Student: The target is a RES family NAD+ phosphorylase from Bacteroidota: MEVYRITQEKYADDLSGNGARLFGGRWNSEDFFMIYSASSRSLALLEILAHAPAKILQEKTYLLITLKVPVTIAPLQIEVSKLPIGWDAPDIRLFTQKTGDKFLMEQNNLLLSVPSVIMPEEHNLLINPLHLKMKEVKIIHKRKIYFDKRISENI

The starting design is an 89-residue minibinder: GIEEELKELLKKYKDKGESKKILELFKEVQKTGDKEIKKEILISFMKMVRKVLRKMGNKELYEKGIKILKKVIVEFKDLDMEEFIYFLQ

Backbone model:
Amino acid sequence: MEVYRITQEKYADDLSGNGARLFGGRWNSEDFFMIYSASSRSLALLEILAHAPAKILQEKTYLLITLKVPVTIAPLQIEVSKLPIGWDAPDIRLFTQKTGDKFLMEQNNLLLSVPSVIMPEEHNLLINPLHLKMKEVKIIHKRKIYFDKRISENI
Amino acid sequence: GIEEELKELLKKYKDKGESKKILELFKEVQKTGDKEIKKEILISFMKMVRKVLRKMGNKELYEKGIKILKKVIVEFKDLDMEEFIYFLQ
Repeated sequence: MEVYRITQEKYADDLSGNGARLFGGRWNSEDFFMIYSASSRSLALLEILAHAPAKILQEKTYLLITLKVPVTIAPLQIEVSKLPIGWDAPDIRLFTQKTGDKFLMEQNNLLLSVPSVIMPEEHNLLINPLHLKMKEVKIIHKRKIYFDKRISENI
Repeated sequence: GIEEELKELLKKYKDKGESKKILELFKEVQKTGDKEIKKEILISFMKMVRKVLRKMGNKELYEKGIKILKKVIVEFKDLDMEEFIYFLQ
């Protein structure tokens, strides 16, 4: 199975999940390691456009990273219909962080499939870098990505 | 600029000690020349602002605060911190 990340060039080979550790993310508390990836290239692009300031995206080199992930263990799936009302609010991360932290601590699955806040019908695939199967995750392609001015100018 | 926007946002926050600390951290990050020390102060500043925004419990103020933090990220873009992407998620 292929999953996709967009990262600054200097972090393109970093599969430690350390970027999410310092501040936490929506699905992990501080001090937990998590790799955030999207189920498609277009979703990966949408995610970074939603969060990163346009000036940073324009001034730094970003790569689209394709990861090959093993499918021997199915992803743990979180369905949007089972999430509490307001799970996607910008100021509320406690429930989603507890869910992701539990996934990381239990280590039953390599992958956590979560709804995208931006496109809830689609899923992001989060990777536990400390899982036993993490050694089977491979970077299979990298390329420069260019942010279309029409998108950034209209946001 | 950013400091003035922070002062305006923080007028609505009741804990004046935390407000003062946020403003002190912002001034300190601007004065610090050492790149690694600057990163550490910036991290503390951003975490404290986010904590305060969550305590305020107001969606409009939270959104205003996040816009201010995006301006901070741009001001300190030369620090090349990957973590900024996760901070705003």

How does it sit on the target?

Tutor: Nothing here is measured; every structure and every effect on binding is a prediction. The binder's third helix covers target Leu22 and Phe23, while its Lys47 and Arg50 form salt bridges with target Glu30. The fourth helix runs from target Pro90 to Pro53 and Ile56. The fifth lies against target Gly19, Ala20, Phe23 and Tyr36. Each design is compared with its parent, the best so far.

Student: How would you classify swapping binder lysine 70 to tyrosine: affinity-enhancing, affinity-reducing or neutral?

Tutor: Neutral, by prediction. Both side chains reach from the fourth helix to target Pro53, so the ring finds nothing new, and binder Ile73 loses touch with target Ile56. The parent stays.

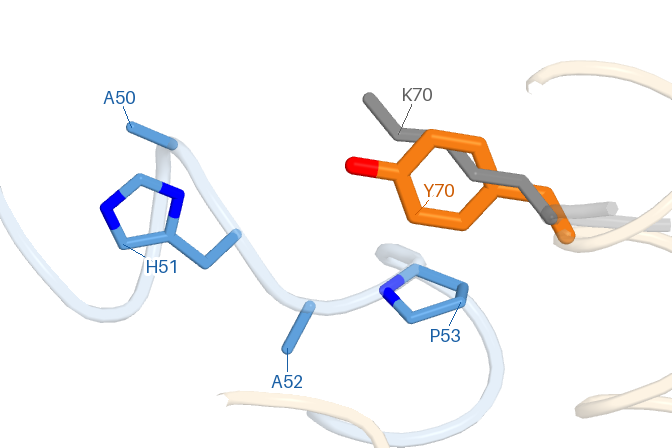
Binder lysine 70 to tyrosine, with the old side chain gray, the new one orange, and target Ala50, His51, Ala52 and Pro53 blue. The close-ups each come from a single predicted structure, whose polar contacts are dashed; the description keeps to bonds found in a majority of the models.

Student: Do methionine 46 to valine and phenylalanine 84 to tryptophan reduce the binder's hold?

Tutor: No, the predicted hold is about the same. Val46, on the third helix, still meets target Phe23. On the fifth, Trp84 rests against that same ring, which Phe84 only grazes. The added contact brings no net gain, and neither swap is kept.

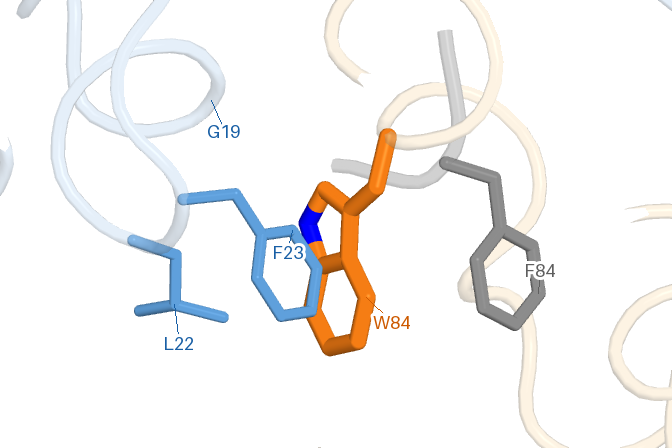
Binder phenylalanine 84 to tryptophan, near target Gly19, Leu22 and Phe23.

Student: Is the binder worse than the parent after lysine 59 to arginine and tyrosine 86 to leucine?

Tutor: No, it is predicted to bind better. Lys59, on the fourth helix, has no lasting partner, whereas Arg59 lies on target Pro90 and forms a salt bridge with Asp91. Leu86, on the fifth, keeps tyrosine's contacts with target Gly19, Ala20 and Tyr36, and binder Leu88 gains a backbone hydrogen bond to target His51. The new charge pair is a plausible cause, though neither swap is isolated. Both carry forward.

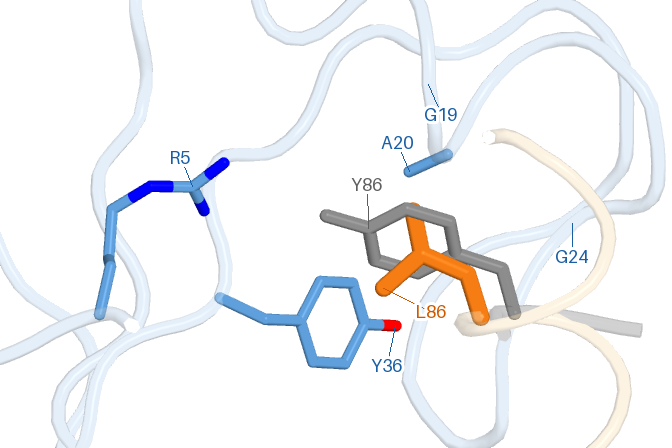
Binder tyrosine 86 to leucine, near target Gly19, Ala20 and Tyr36.

Student: How does lysine 47 to asparagine with phenylalanine 84 to leucine rate for affinity?

Tutor: Strongly affinity-reducing in the model. Lys47 hydrogen-bonds to the backbone of target Leu22 and pairs with Glu30. Short, uncharged Asn47 loses the backbone bond and trades the salt bridge for a hydrogen bond. Leu84 does settle against target Phe23, so I suspect the missing lysine more. The parent stands.

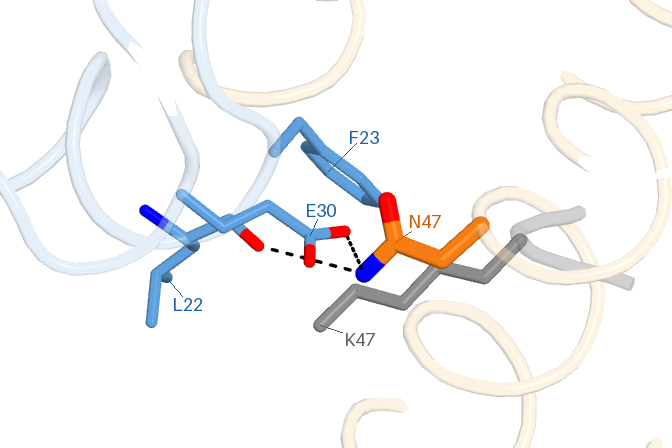
Binder lysine 47 to asparagine, beside target Leu22, Phe23 and Glu30.

Student: Does lysine 47 to tyrosine with glutamate 82 to aspartate loosen the hold?

Tutor: Yes, the predicted hold is greatly reduced. This design cannot be placed reliably on the target, so its contacts are unknown. It removes the charge facing target Glu30 and shortens a fifth-helix side chain that touches target Tyr11. Either could matter, and both swaps are dropped.

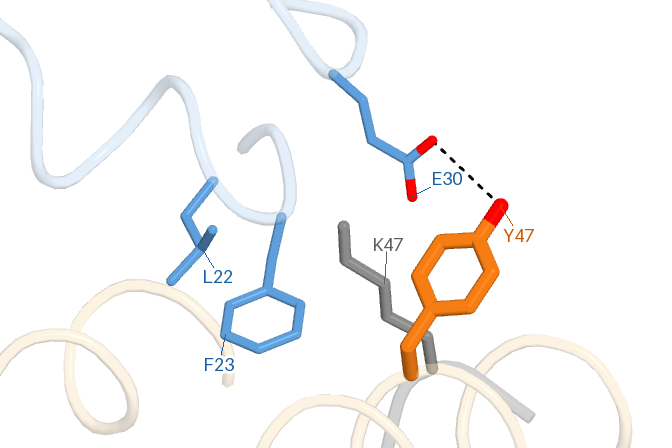
Binder lysine 47 to tyrosine, with target Leu22, Phe23 and Glu30.

Student: Does leucine 88 to phenylalanine make a worse binder than the parent?

Tutor: No, it is expected to bind far better, and it becomes the parent. This fifth-helix swap earns the credit alone, but the contacts do not explain its size. Phe88 keeps the backbone hydrogen bond to target His51 without leucine's packing against His51 and Pro53. Elsewhere, binder Val74 reaches target Ile56 and binder Glu82 bonds to target Asn18, while binder Glu83 leaves target Leu22 and Phe23.

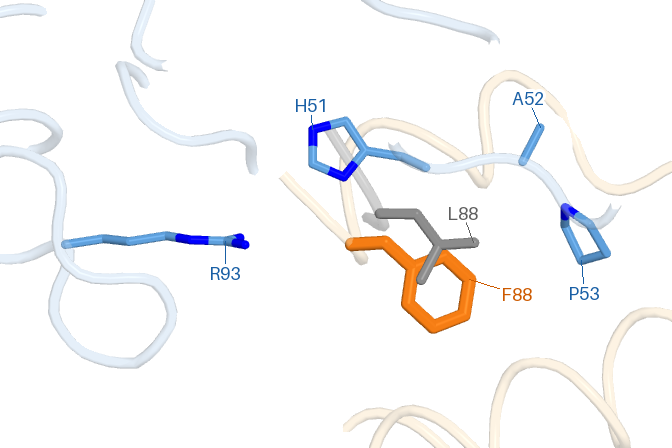
Binder leucine 88 to phenylalanine, near target His51, Pro53 and Arg93.

Student: Which class fits arginine 54 to glutamate with lysine 70 to valine?

Tutor: Sharply affinity-reducing, as computed. On the third helix, Glu54 turns a like-charge approach to target Arg93 into a salt bridge, but gives up arginine's bond to the backbone of target Asp91. Val70 still touches target Pro53 but cannot make lysine's bond to the His51 backbone. Binder Arg50 also loses its bridge to target Glu30. These losses may outweigh the new pairing, and the parent remains.

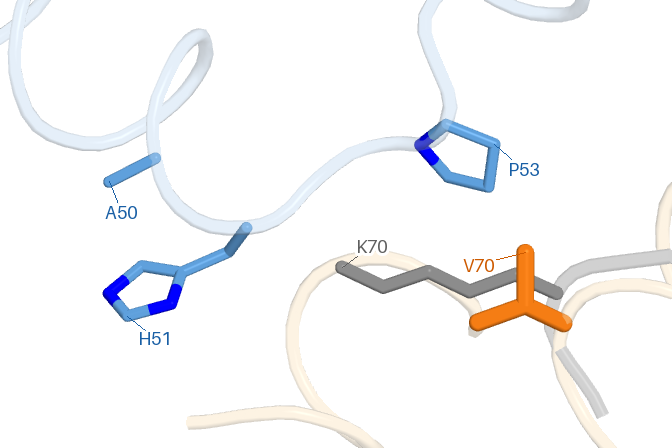
Binder lysine 70 to valine, beside target Ala50, His51 and Pro53.

Student: Is the hold reduced by lysine 47 to glutamine with glutamate 83 to glutamine?

Tutor: Yes, the modelled hold is much weaker. Gln47 touches target Phe23 but loses the links to Leu22 and Glu30. Gln83, on the fifth helix, gains contact with target Leu22 and gives up a salt bridge to Arg5. Each swap removes a paired charge, so either may be responsible. Neither is kept.

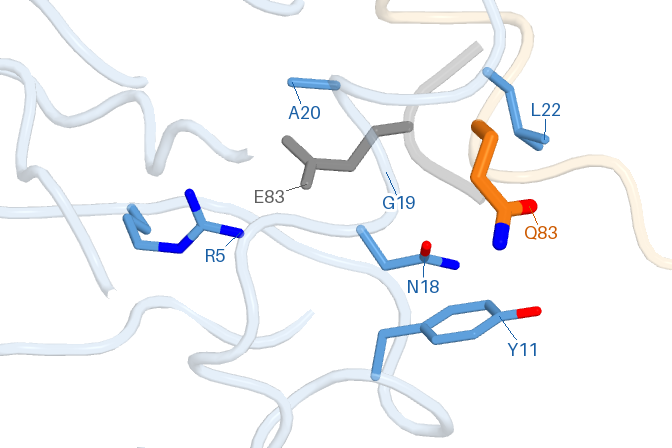
Binder glutamate 83 to glutamine, near target Arg5, Gly19 and Leu22.

Student: Is the binder worse after phenylalanine 84 to tyrosine?

Tutor: Yes, it is predicted to bind worse. In the current parent, Phe84 nestles against target Ala52, Pro53 and Ile56. Tyr84 instead faces target Gly19, Leu22 and Phe23, and the binder shifts. The added hydroxyl may suit the first, nonpolar patch poorly. Phenylalanine stays.

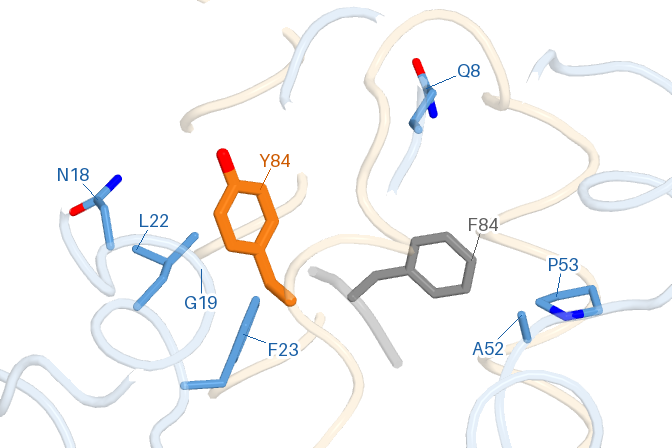
Binder phenylalanine 84 to tyrosine, with target Gly19, Leu22, Phe23, Ala52 and Pro53.

Student: How would you classify glutamate 63 to leucine with leucine 86 to tyrosine?

Tutor: Affinity-enhancing, by prediction. Glu63, on the fourth helix, makes no consistent contact, while Leu63 meets target Pro90, a natural partner for a nonpolar side chain. The restored Tyr86 adds target Gly19 to leucine's contacts, and binder Lys70 bonds to the backbone of target Ala50. The credit cannot be divided, and both swaps enter the parent.

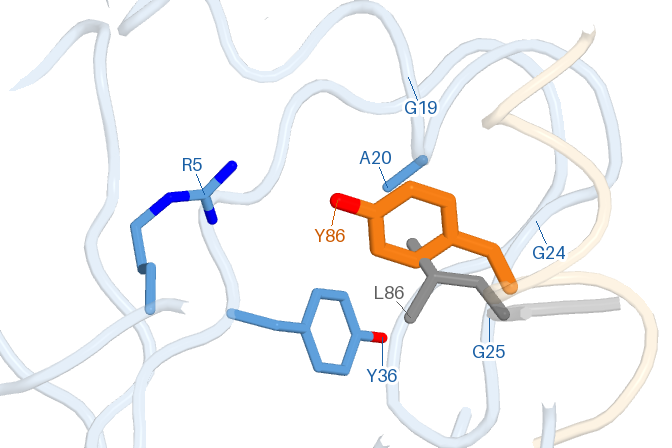
Binder leucine 86 to tyrosine, near target Gly19, Ala20 and Tyr36.

Student: Do isoleucine 73 to valine and glutamine 89 to histidine weaken the hold?

Tutor: Yes, the computed hold is reduced. Val73, on the fourth helix, still touches target Ile56. At the binder's tip, His89 lies against target Gly25 and Arg26 but lacks glutamine's side-chain bond to the Arg26 backbone. Binder Lys70 also lets go of target Ala50. Lost hydrogen bonds may be the cost, though the smaller valine could contribute. The parent is unchanged.

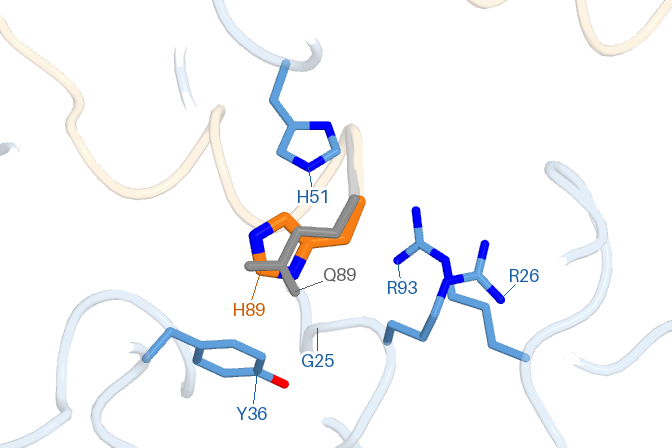
Binder glutamine 89 to histidine, among target Gly25, Arg26, Tyr36 and His51.

Student: Does glutamate 83 to arginine leave the binder worse than the parent?

Tutor: Yes, it is expected to bind worse. Arg83 keeps target Gly19 and Leu22 but loses Phe23, and the backbones of binder Asp80 and Tyr86 lose their bonds to target Tyr11 and Arg93. The longer, oppositely charged side chain may unsettle this stretch. Glutamate stays.

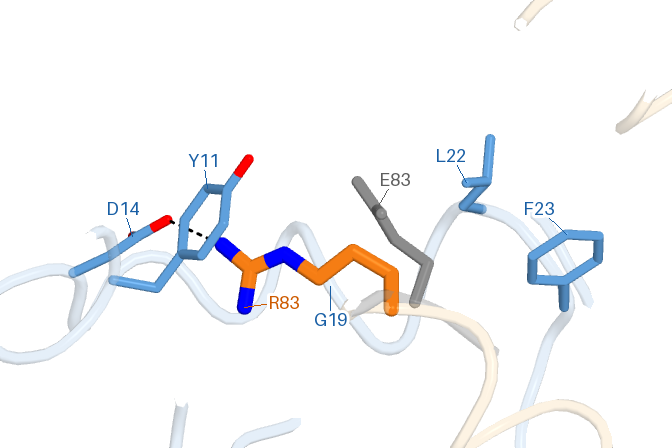
Binder glutamate 83 to arginine, near target Tyr11, Gly19, Leu22 and Phe23.

Student: Is arginine 50 to tyrosine with glutamate 83 to tyrosine enhancing, reducing or neutral?

Tutor: Strongly affinity-reducing in the prediction. Arg50 bonds to the backbone of target Phe23 and pairs with Glu30, whereas Tyr50 only brushes target Arg93. Tyr83 exchanges target Phe23 for Tyr11. Losing arginine's polar links probably hurts, but its share is uncertain. Both swaps are set aside.

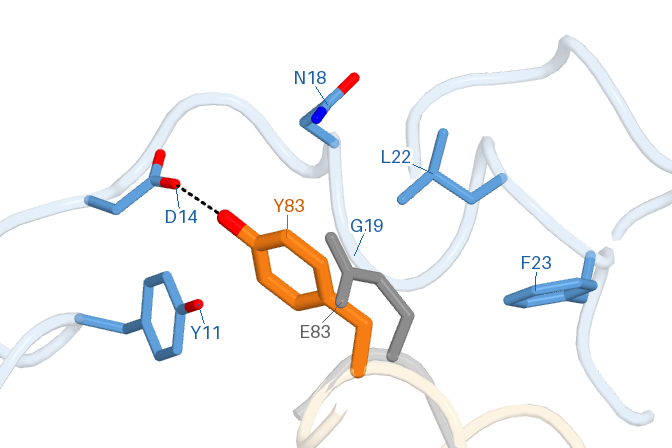
Binder glutamate 83 to tyrosine, near target Tyr11, Gly19, Leu22 and Phe23.

Student: Does phenylalanine 84 to asparagine lessen the hold?

Tutor: Yes, the predicted hold is weaker. Small, polar Asn84 leaves target Ala52, Pro53 and Ile56 and scarcely reaches Phe23. As with tyrosine, leaving that nonpolar patch appears costly, so the parent is retained.

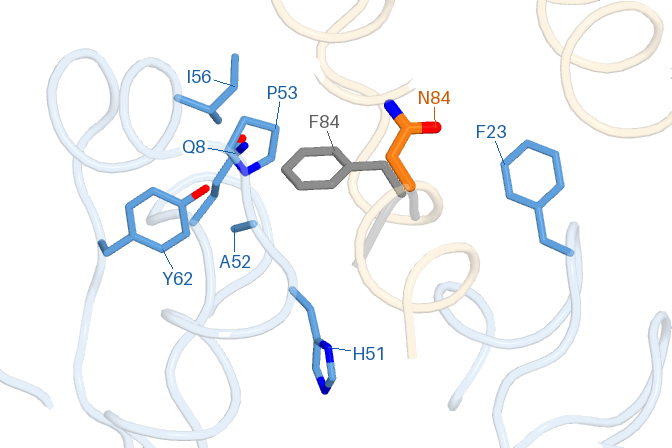
Binder phenylalanine 84 to asparagine, with target Phe23, Ala52, Pro53 and Ile56.

Student: Is the binder worse after tyrosine 86 to phenylalanine and glutamine 89 to phenylalanine?

Tutor: Yes, it binds worse in the model. Phe86 keeps tyrosine's packing but loses the backbone bond to target Arg93. Phe89 bonds to that arginine through its own backbone and lies against target Glu47, Ile48 and His51, abandoning Arg26. That loss echoes the histidine design, though neither isolates position 89. The parent stays.

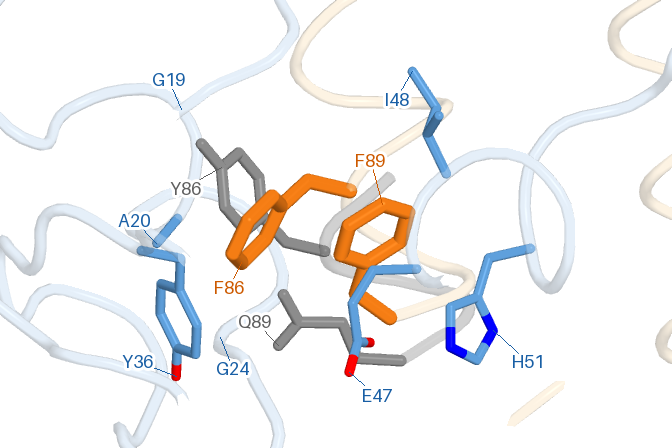
Binder tyrosine 86 and glutamine 89 each to phenylalanine, with target Gly19, Ala20, Tyr36, Glu47, Ile48 and His51.

Student: How would you classify phenylalanine 87 to arginine?

Tutor: Heavily affinity-reducing, as modelled. Phe87, on the fifth helix, rests on target Phe23. Arg87 instead lies by target Ala20 and Tyr36, close to positively charged Arg5, and the binder changes position. Lost ring contact and charge repulsion are likely causes. The swap is not kept.

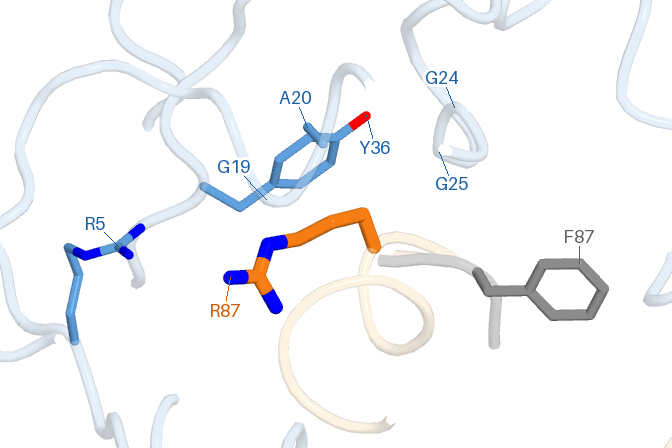
Binder phenylalanine 87 to arginine, with the old binder laid onto the new pose, near target Arg5, Ala20 and Tyr36.

Student: Which design is best overall?

Tutor: The one carrying lysine 59 to arginine, glutamate 63 to leucine and leucine 88 to phenylalanine, with Tyr86 as at the start: GIEEELKELLKKYKDKGESKKILELFKEVQKTGDKEIKKEILISFMKMVRKVLRKMGNRELYLKGIKILKKVIVEFKDLDMEEFIYFFQ

It is predicted to bind far better than the starting design, and its interface is modelled with confidence.

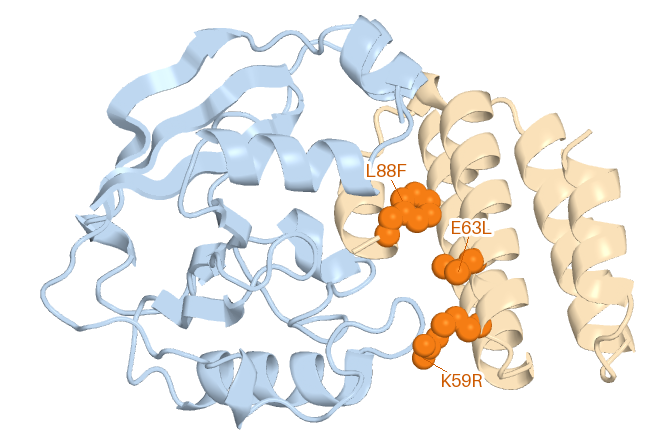
The whole final complex, with the target pale blue, the binder pale orange and side chains that differ from the start as orange spheres.

Student: What does this target want from a binder?

Tutor: The predictions favor nonpolar rings on the binder's fifth helix: Phe84 against target Ala52, Pro53 and Ile56, Phe87 on target Phe23, and Phe88 against target His51. Single swaps support each of these, and they also favor Glu83 over arginine.

Paired swaps give less certain guidance. They favor long, positive Lys47 and Arg50, which reach target Glu30 and the nearby backbone, along with Arg59 by target Asp91, Leu63 on target Pro90, and Gln89 bonding to target Arg26. Binder position 86 appears to accept leucine or tyrosine.

The predictions argue against polar replacements at binder position 84, positive charge at 83 or 87, and giving up hydrogen bonds to the target's backbone, even in exchange for extra packing or a new salt bridge.